# A nanobody against a Pseudonocardiaceae carrier domain-containing protein

The target was a carrier domain-containing protein from Pseudonocardiaceae, possibly just one domain of it: MSAQPFHLEDLMDILEDKAGLPAADRTTDASLTLEAAGLDSLAFLAVQAALETRYGFELPDEGLQHAPFADLVAAVNERLDQVNVA

The starting nanobody, numbered sequentially along its chain, was: QVQLQESGGGLVQAGGSLRLSCAASGSLTGIAYMGWYRQAPGKQRELVAAIDDDGNTLYANSVKGRFTISRDNAANTVYLQMNSLKPEDTAVYYCNVKIRRRGGGYESYWGQGTQVTVSS

All the structures and binding effects here are model predictions, and experiments might tell a different story.

## Around the target's Lys18 and Leu42

Let me flag p.Asp52Tyr, in the binder's CDR2, which was predicted to bind more loosely than the starting design. Asp52 had formed a salt bridge with the target's Lys18, and with tyrosine there the complex could not be placed reliably. A neutral ring cannot stand in for a carboxylate opposite a lysine, so the lost charge is a likely cause, though the added bulk may also have mattered. The starting sequence remained the working design.

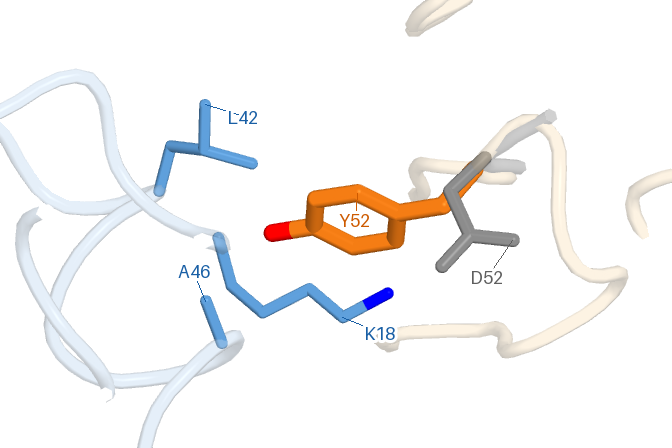
The p.Asp52Tyr mutant laid onto the earlier pose near target Lys18, Leu42 and Ala46, with the old side chain gray, the new one orange and the target's residues blue. The close-ups each come from a single predicted structure, whose polar contacts are dashed; the discussion ignores those that don't recur across predictions.

On the matter of p.Tyr33Trp/p.Leu58Val, predicted binding improved. In CDR1, Tyr33 had hydrogen-bonded to the backbone of the target's Lys18 and lain against Lys18 and Leu42. Tryptophan kept the hydrogen bond, and its packing partners became Leu42 and Ala46. In CDR2, Leu58 had touched the target's Leu45 and Ala46, whereas the shorter valine reached only Leu45. The binder's Arg100 also gained a hydrogen bond to the backbone of target Asp17.

So the larger ring took over Ala46 as position 58 withdrew from it. The replacements may have complemented each other, but neither can be credited alone. Both went into the working design.

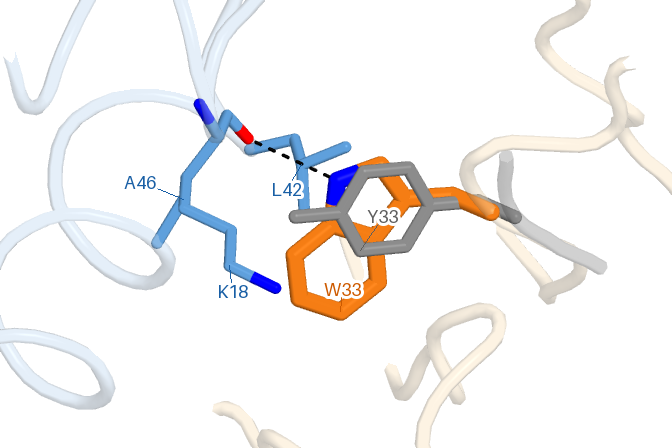
The p.Tyr33Trp replacement beside target Lys18, Leu42 and Ala46.

For the p.Trp33Thr mutant, predicted affinity fell far below that of the working design. No dependable pose emerged. Threonine can hydrogen-bond, but it is probably much too short to do what tryptophan did, which was to reach the target's Lys18 backbone while covering Leu42 and Ala46. Trp33 stayed.

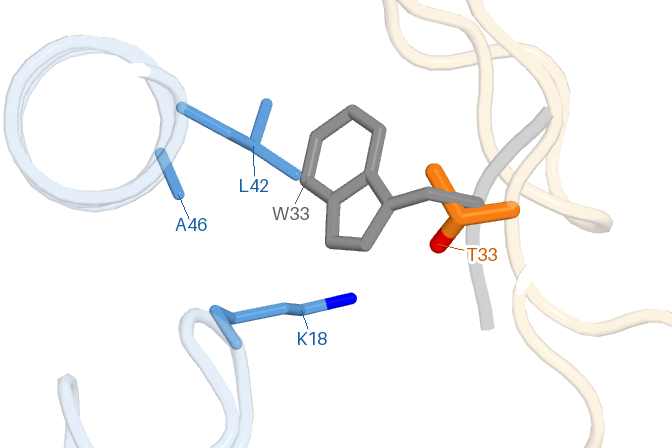
The p.Trp33Thr mutant laid onto the earlier pose, with target Lys18, Leu42 and Ala46.

Let's talk about p.Trp33Arg/p.Tyr106Phe, which was predicted to hurt binding badly. Like Trp33, Tyr106 in CDR3 had hydrogen-bonded to the target's Lys18 backbone, and it had also rested on Ala19 and Gly20. The mutant gave no trustworthy pose. Arginine would bring positive charge to a greasy patch beside a lysine, while phenylalanine lacks tyrosine's hydroxyl. Either could have done the damage, and neither was kept.

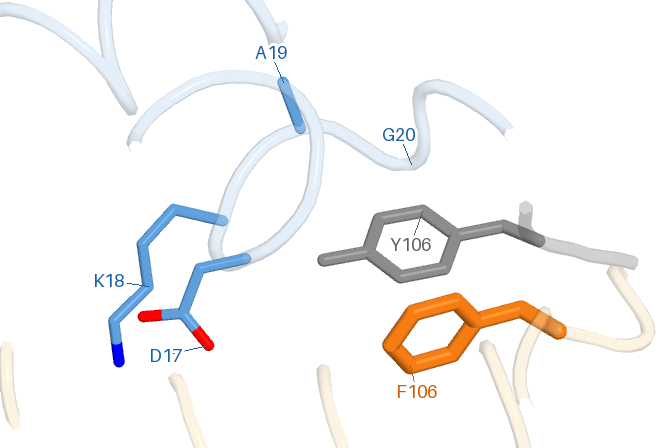
The p.Tyr106Phe replacement, with the mutant laid onto the earlier pose near target Asp17, Lys18, Ala19 and Gly20.

Next I'll flag p.Ala50Ile, expected to bind far more loosely than the working design. Ala50, in CDR2, had only grazed the target's Leu42, and a bigger hydrophobe might seem a natural partner for that leucine. Yet the complex could no longer be placed with confidence. My inference is that there was little room for a branched side chain. Alanine remained.

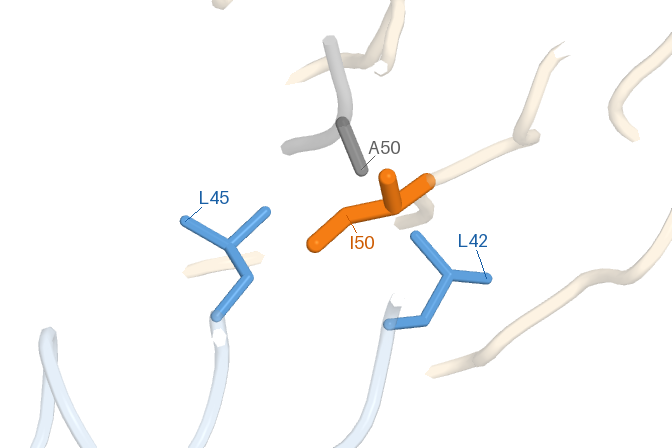
The p.Ala50Ile replacement near target Leu42 and Leu45.

## CDR3 and the target's Gly20 loop

When it came to p.Tyr106Gln, predicted binding suffered. Glutamine still touched the target's Gly20, but tyrosine's packing on Ala19 and its hydrogen bond to the Lys18 backbone were gone. The binder's Arg100 also lost its bond to the backbone of target Asp17. A flexible amide apparently could not replace a broad, rigid ring where the target's helix runs into a loop, and tyrosine stayed.

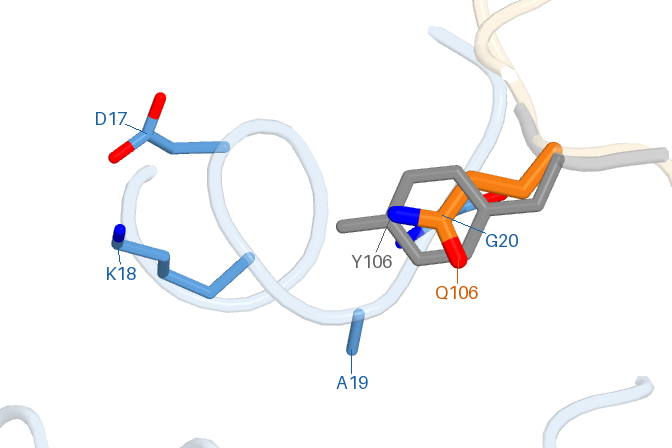
The p.Tyr106Gln replacement beside target Asp17, Lys18, Ala19 and Gly20.

For the p.Gly104Ala/p.Gly105Ser mutant, computed affinity fell relative to the working design. At CDR3 position 104, a faint touch on the target's Pro22 became a faint touch on Gly20. Gly105 had brushed the target's Gly20, Leu21 and Pro22, whereas serine packed against Pro22. Those contacts don't explain the drop. Glycine permits backbone shapes that other residues resist, so the loop may have been strained, though we cannot say by which replacement. The pair was dropped.

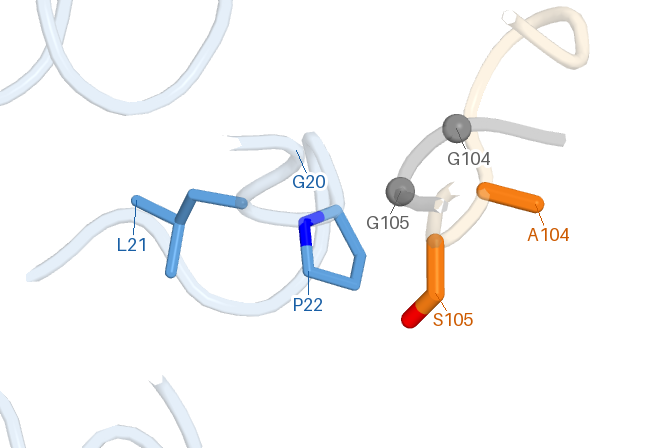
The p.Gly104Ala/p.Gly105Ser replacements near target Gly20, Leu21 and Pro22.

Now let's talk about p.Gly105Arg, which left predicted binding about the same. Where glycine had skimmed the target's loop, arginine lay against Pro22 and reached Asp25 to form a salt bridge. The binder's Arg100 also picked up a hydrogen bond to the backbone of target Glu16. Perhaps these gains only just paid for giving up glycine's freedom. The working design kept Gly105.

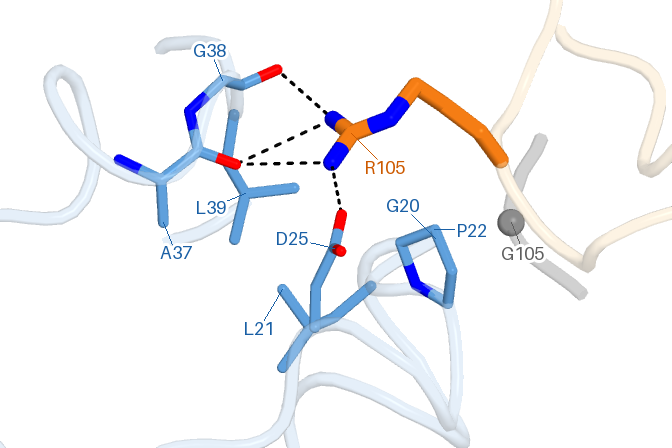
The p.Gly105Arg replacement with nearby target residues, including Gly20, Leu21, Pro22 and Asp25.

## CDR2 and CDR3, on either side of the site

I'll flag p.Tyr59His as probably tighter in the model than the working design. This CDR2 position sat at the fringe of the interface, where tyrosine and the smaller, more polar histidine each made only glancing contact with the target's Leu45. The contacts offered no explanation for the gain. His59 joined Trp33 and Val58 in the working design.

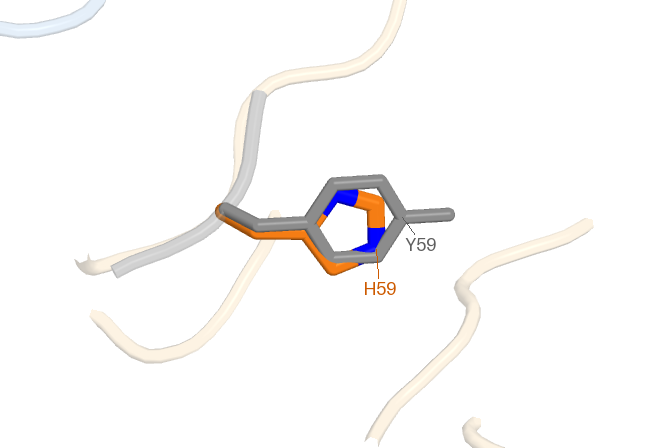
The p.Tyr59His replacement, with no target residue close enough to be drawn.

As for p.Val58Ile/p.Tyr106Ile, predicted binding suffered severely. Val58 had rested on the target's Leu45, while Tyr106 had covered Lys18, Ala19 and Gly20 and bonded to the Lys18 backbone. With the two isoleucines, no reliable pose was found. I suspect position 106, since an isoleucine side chain has neither a ring nor a hydrogen-bond donor, but crowding at 58 cannot be excluded. Neither was carried forward.

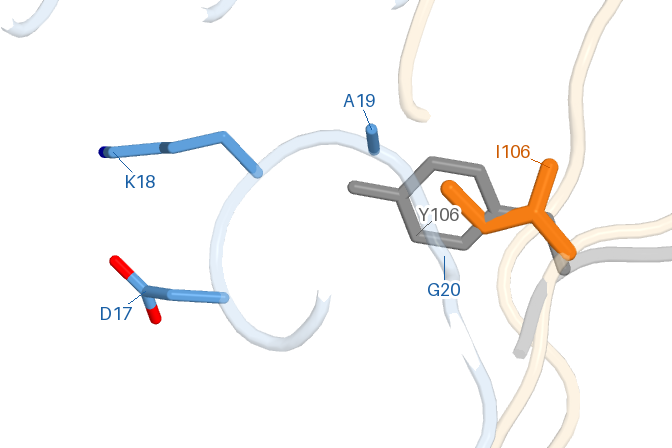
The p.Tyr106Ile replacement near target Asp17, Lys18, Ala19 and Gly20.

For the p.Asp54Glu/p.Gly105Met mutant, modelled affinity fell steeply. The binder's Asp54, in CDR2, had shared the target's Lys18 with Asp52 through a salt bridge, and Gly105 had lightly touched the target's loop. The mutant's position on the target was uncertain. Glutamate keeps the charge but may hold it at the wrong distance, and methionine adds bulk where there had been no side chain. The effects could not be separated, and both replacements were discarded.

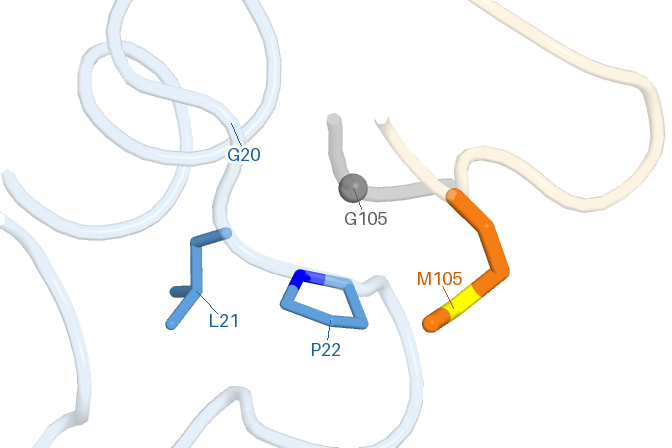
The p.Gly105Met replacement, with the mutant laid onto the earlier pose near target Gly20, Leu21 and Pro22.

## The CDR3 tip, from the target's Lys18 to Ala23

Let's talk about p.Gly105Asn, which was predicted to hurt binding a great deal. Glycine's light contact with the target's Gly20, Leu21 and Pro22 gave way to a complex with no convincing pose. Here the replacement came alone, so even a modest polar side chain could be costly at 105. This suggests that glycine was valuable for its small size or its flexibility, and it stayed.

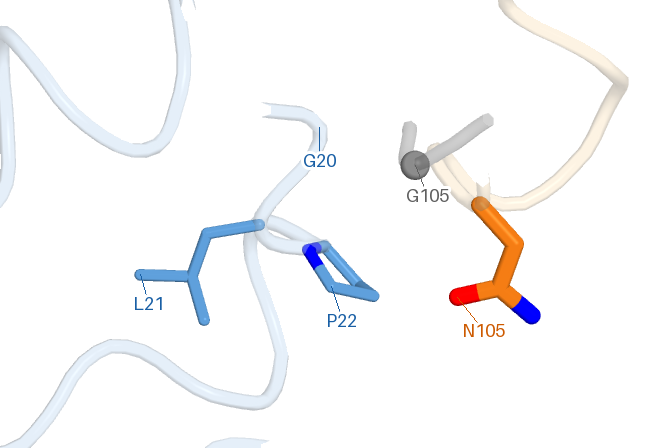
The p.Gly105Asn replacement near target Gly20, Leu21 and Pro22.

Let me flag p.Gly105Arg again, now on the background carrying His59, where it was predicted to be looser than the working design. Arginine once more packed against the target's Pro22, and the binder's Arg100 again bonded to the backbone of target Glu16. This time, however, the salt bridge to target Asp25 was absent. In the binder's framework, Tyr37 also lost its packing on target Asp40, and Leu47 its packing on target Ser41. Arginine's benefits evidently were not dependable, and Gly105 remained.

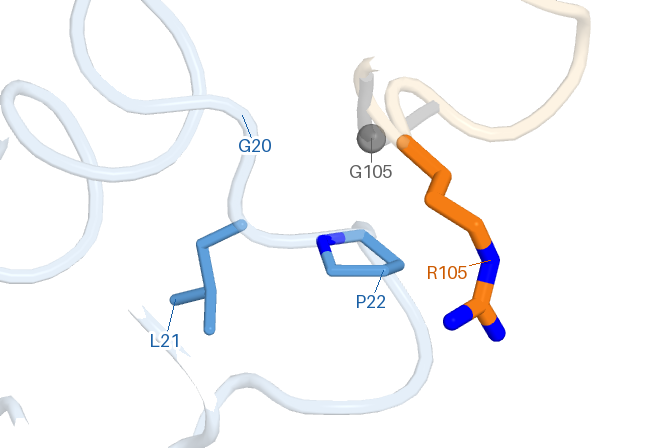
The p.Gly105Arg replacement beside target Gly20, Leu21 and Pro22.

On the matter of p.Gly104Leu, predicted binding improved. Leucine hardly touched the target's Pro22, just like the glycine before it. The change appeared next door, where the binder's Gly103 gained a backbone-to-backbone hydrogen bond with target Ala23. Leucine may therefore have helped by favoring a loop shape that presented Gly103 to the target. Alanine at 104 had been tried only alongside Ser105, so that earlier loss need not conflict with this reading. Leu104 entered the working design.

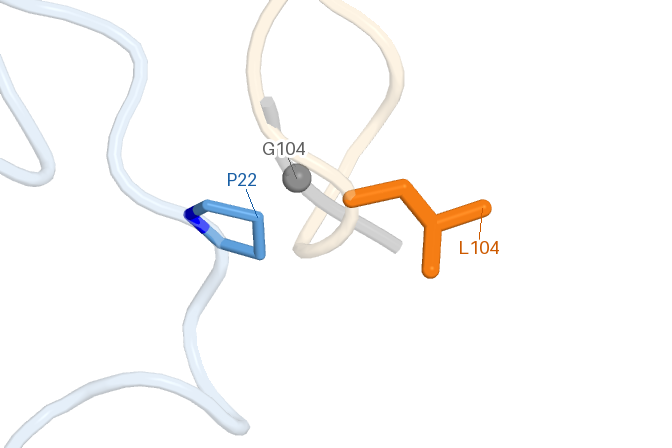
The p.Gly104Leu replacement near target Pro22.

For the p.Tyr106Trp mutant, predicted affinity fell relative to the working design. The larger ring covered the target's Asp17 as well as Lys18, Ala19 and Gly20, but the hydrogen bond to the Lys18 backbone disappeared. So did the salt bridge from the binder's Asp54 to Lys18. Elsewhere, binder Leu47 gained packing on target Leu45, and binder Lys64 a salt bridge with target Glu58. Those additions apparently could not make up for a poorer grip on Lys18, and tyrosine was retained.

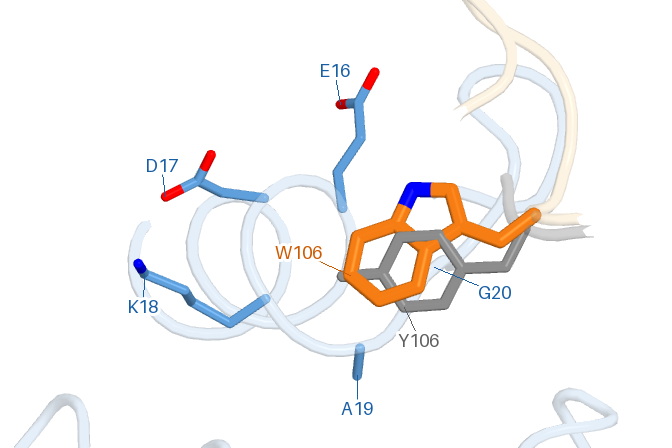
The p.Tyr106Trp replacement with target Glu16, Asp17, Lys18, Ala19 and Gly20.

Let's talk about p.Tyr106Leu, which was computed to weaken binding greatly. Leucine touched only the target's Gly20, giving up tyrosine's packing on Lys18 and Ala19 along with the backbone hydrogen bond. Taken with glutamine and tryptophan, this suggests that position 106 needed both a flat ring and a well-placed donor. Tyr106 stayed.

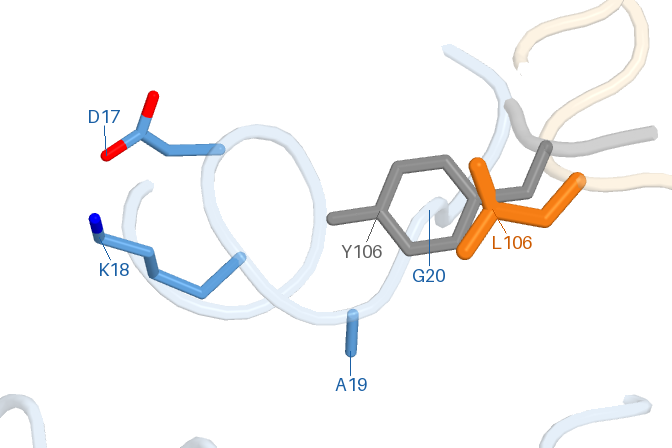
The p.Tyr106Leu replacement beside target Asp17, Lys18, Ala19 and Gly20.

## The whole interface

The best design overall carried p.Tyr33Trp/p.Leu58Val/p.Tyr59His/p.Gly104Leu. It was predicted to bind far better than the starting nanobody, although confidence in its modelled interface was only moderate.

Its sequence was: QVQLQESGGGLVQAGGSLRLSCAASGSLTGIAWMGWYRQAPGKQRELVAAIDDDGNTVHANSVKGRFTISRDNAANTVYLQMNSLKPEDTAVYYCNVKIRRRGLGYESYWGQGTQVTVSS

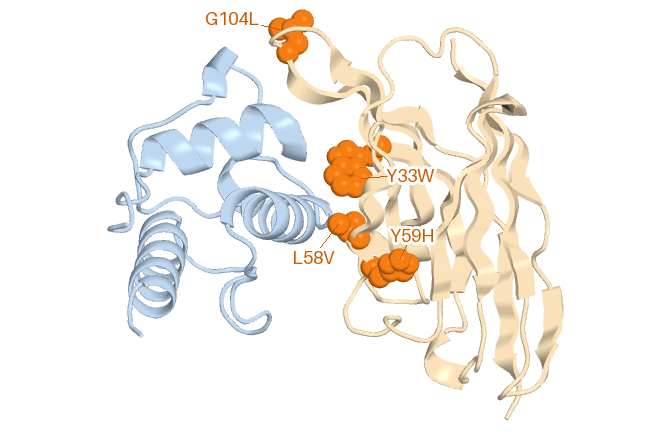
The whole final complex, with the target pale blue, the binder pale orange and the side chains that differ from the start shown as orange spheres.

So what did this target want from a binder? Above all, the predictions favored surrounding its Lys18. The binder's Asp52 and Asp54 met the lysine's charge, while Trp33 and Tyr106 hydrogen-bonded to its backbone. Those rings also supplied packing, Trp33 on the target's Leu42 and Ala46, and Tyr106 on Lys18, Ala19 and Gly20. Along the target's Leu42 and Leu45, the favored arrangement had a small alanine at binder position 50 and a compact valine at 58. Histidine was preferred to tyrosine at 59, for reasons the contacts did not reveal.

In CDR3, the predictions favored leucine at 104 and glycine at 105, with Arg100 and Gly103 bonding to the target's backbone at Asp17 and Ala23. Other supporting contacts were never tested by replacement. The binder's Tyr37 and Lys98 held target Asp40, its Leu47 lay on target Ser41 and Leu42, and its Asn61 bonded to target Asp61.

The predictions argued against trading the acid at binder position 52 for a neutral ring, shrinking the ring at 33, adding bulk at 50, putting a side chain at 105, or exchanging Tyr106 for any of the residues tried. Extra contacts were no guarantee of better predicted binding, particularly when they came at the expense of the hold on the target's Lys18.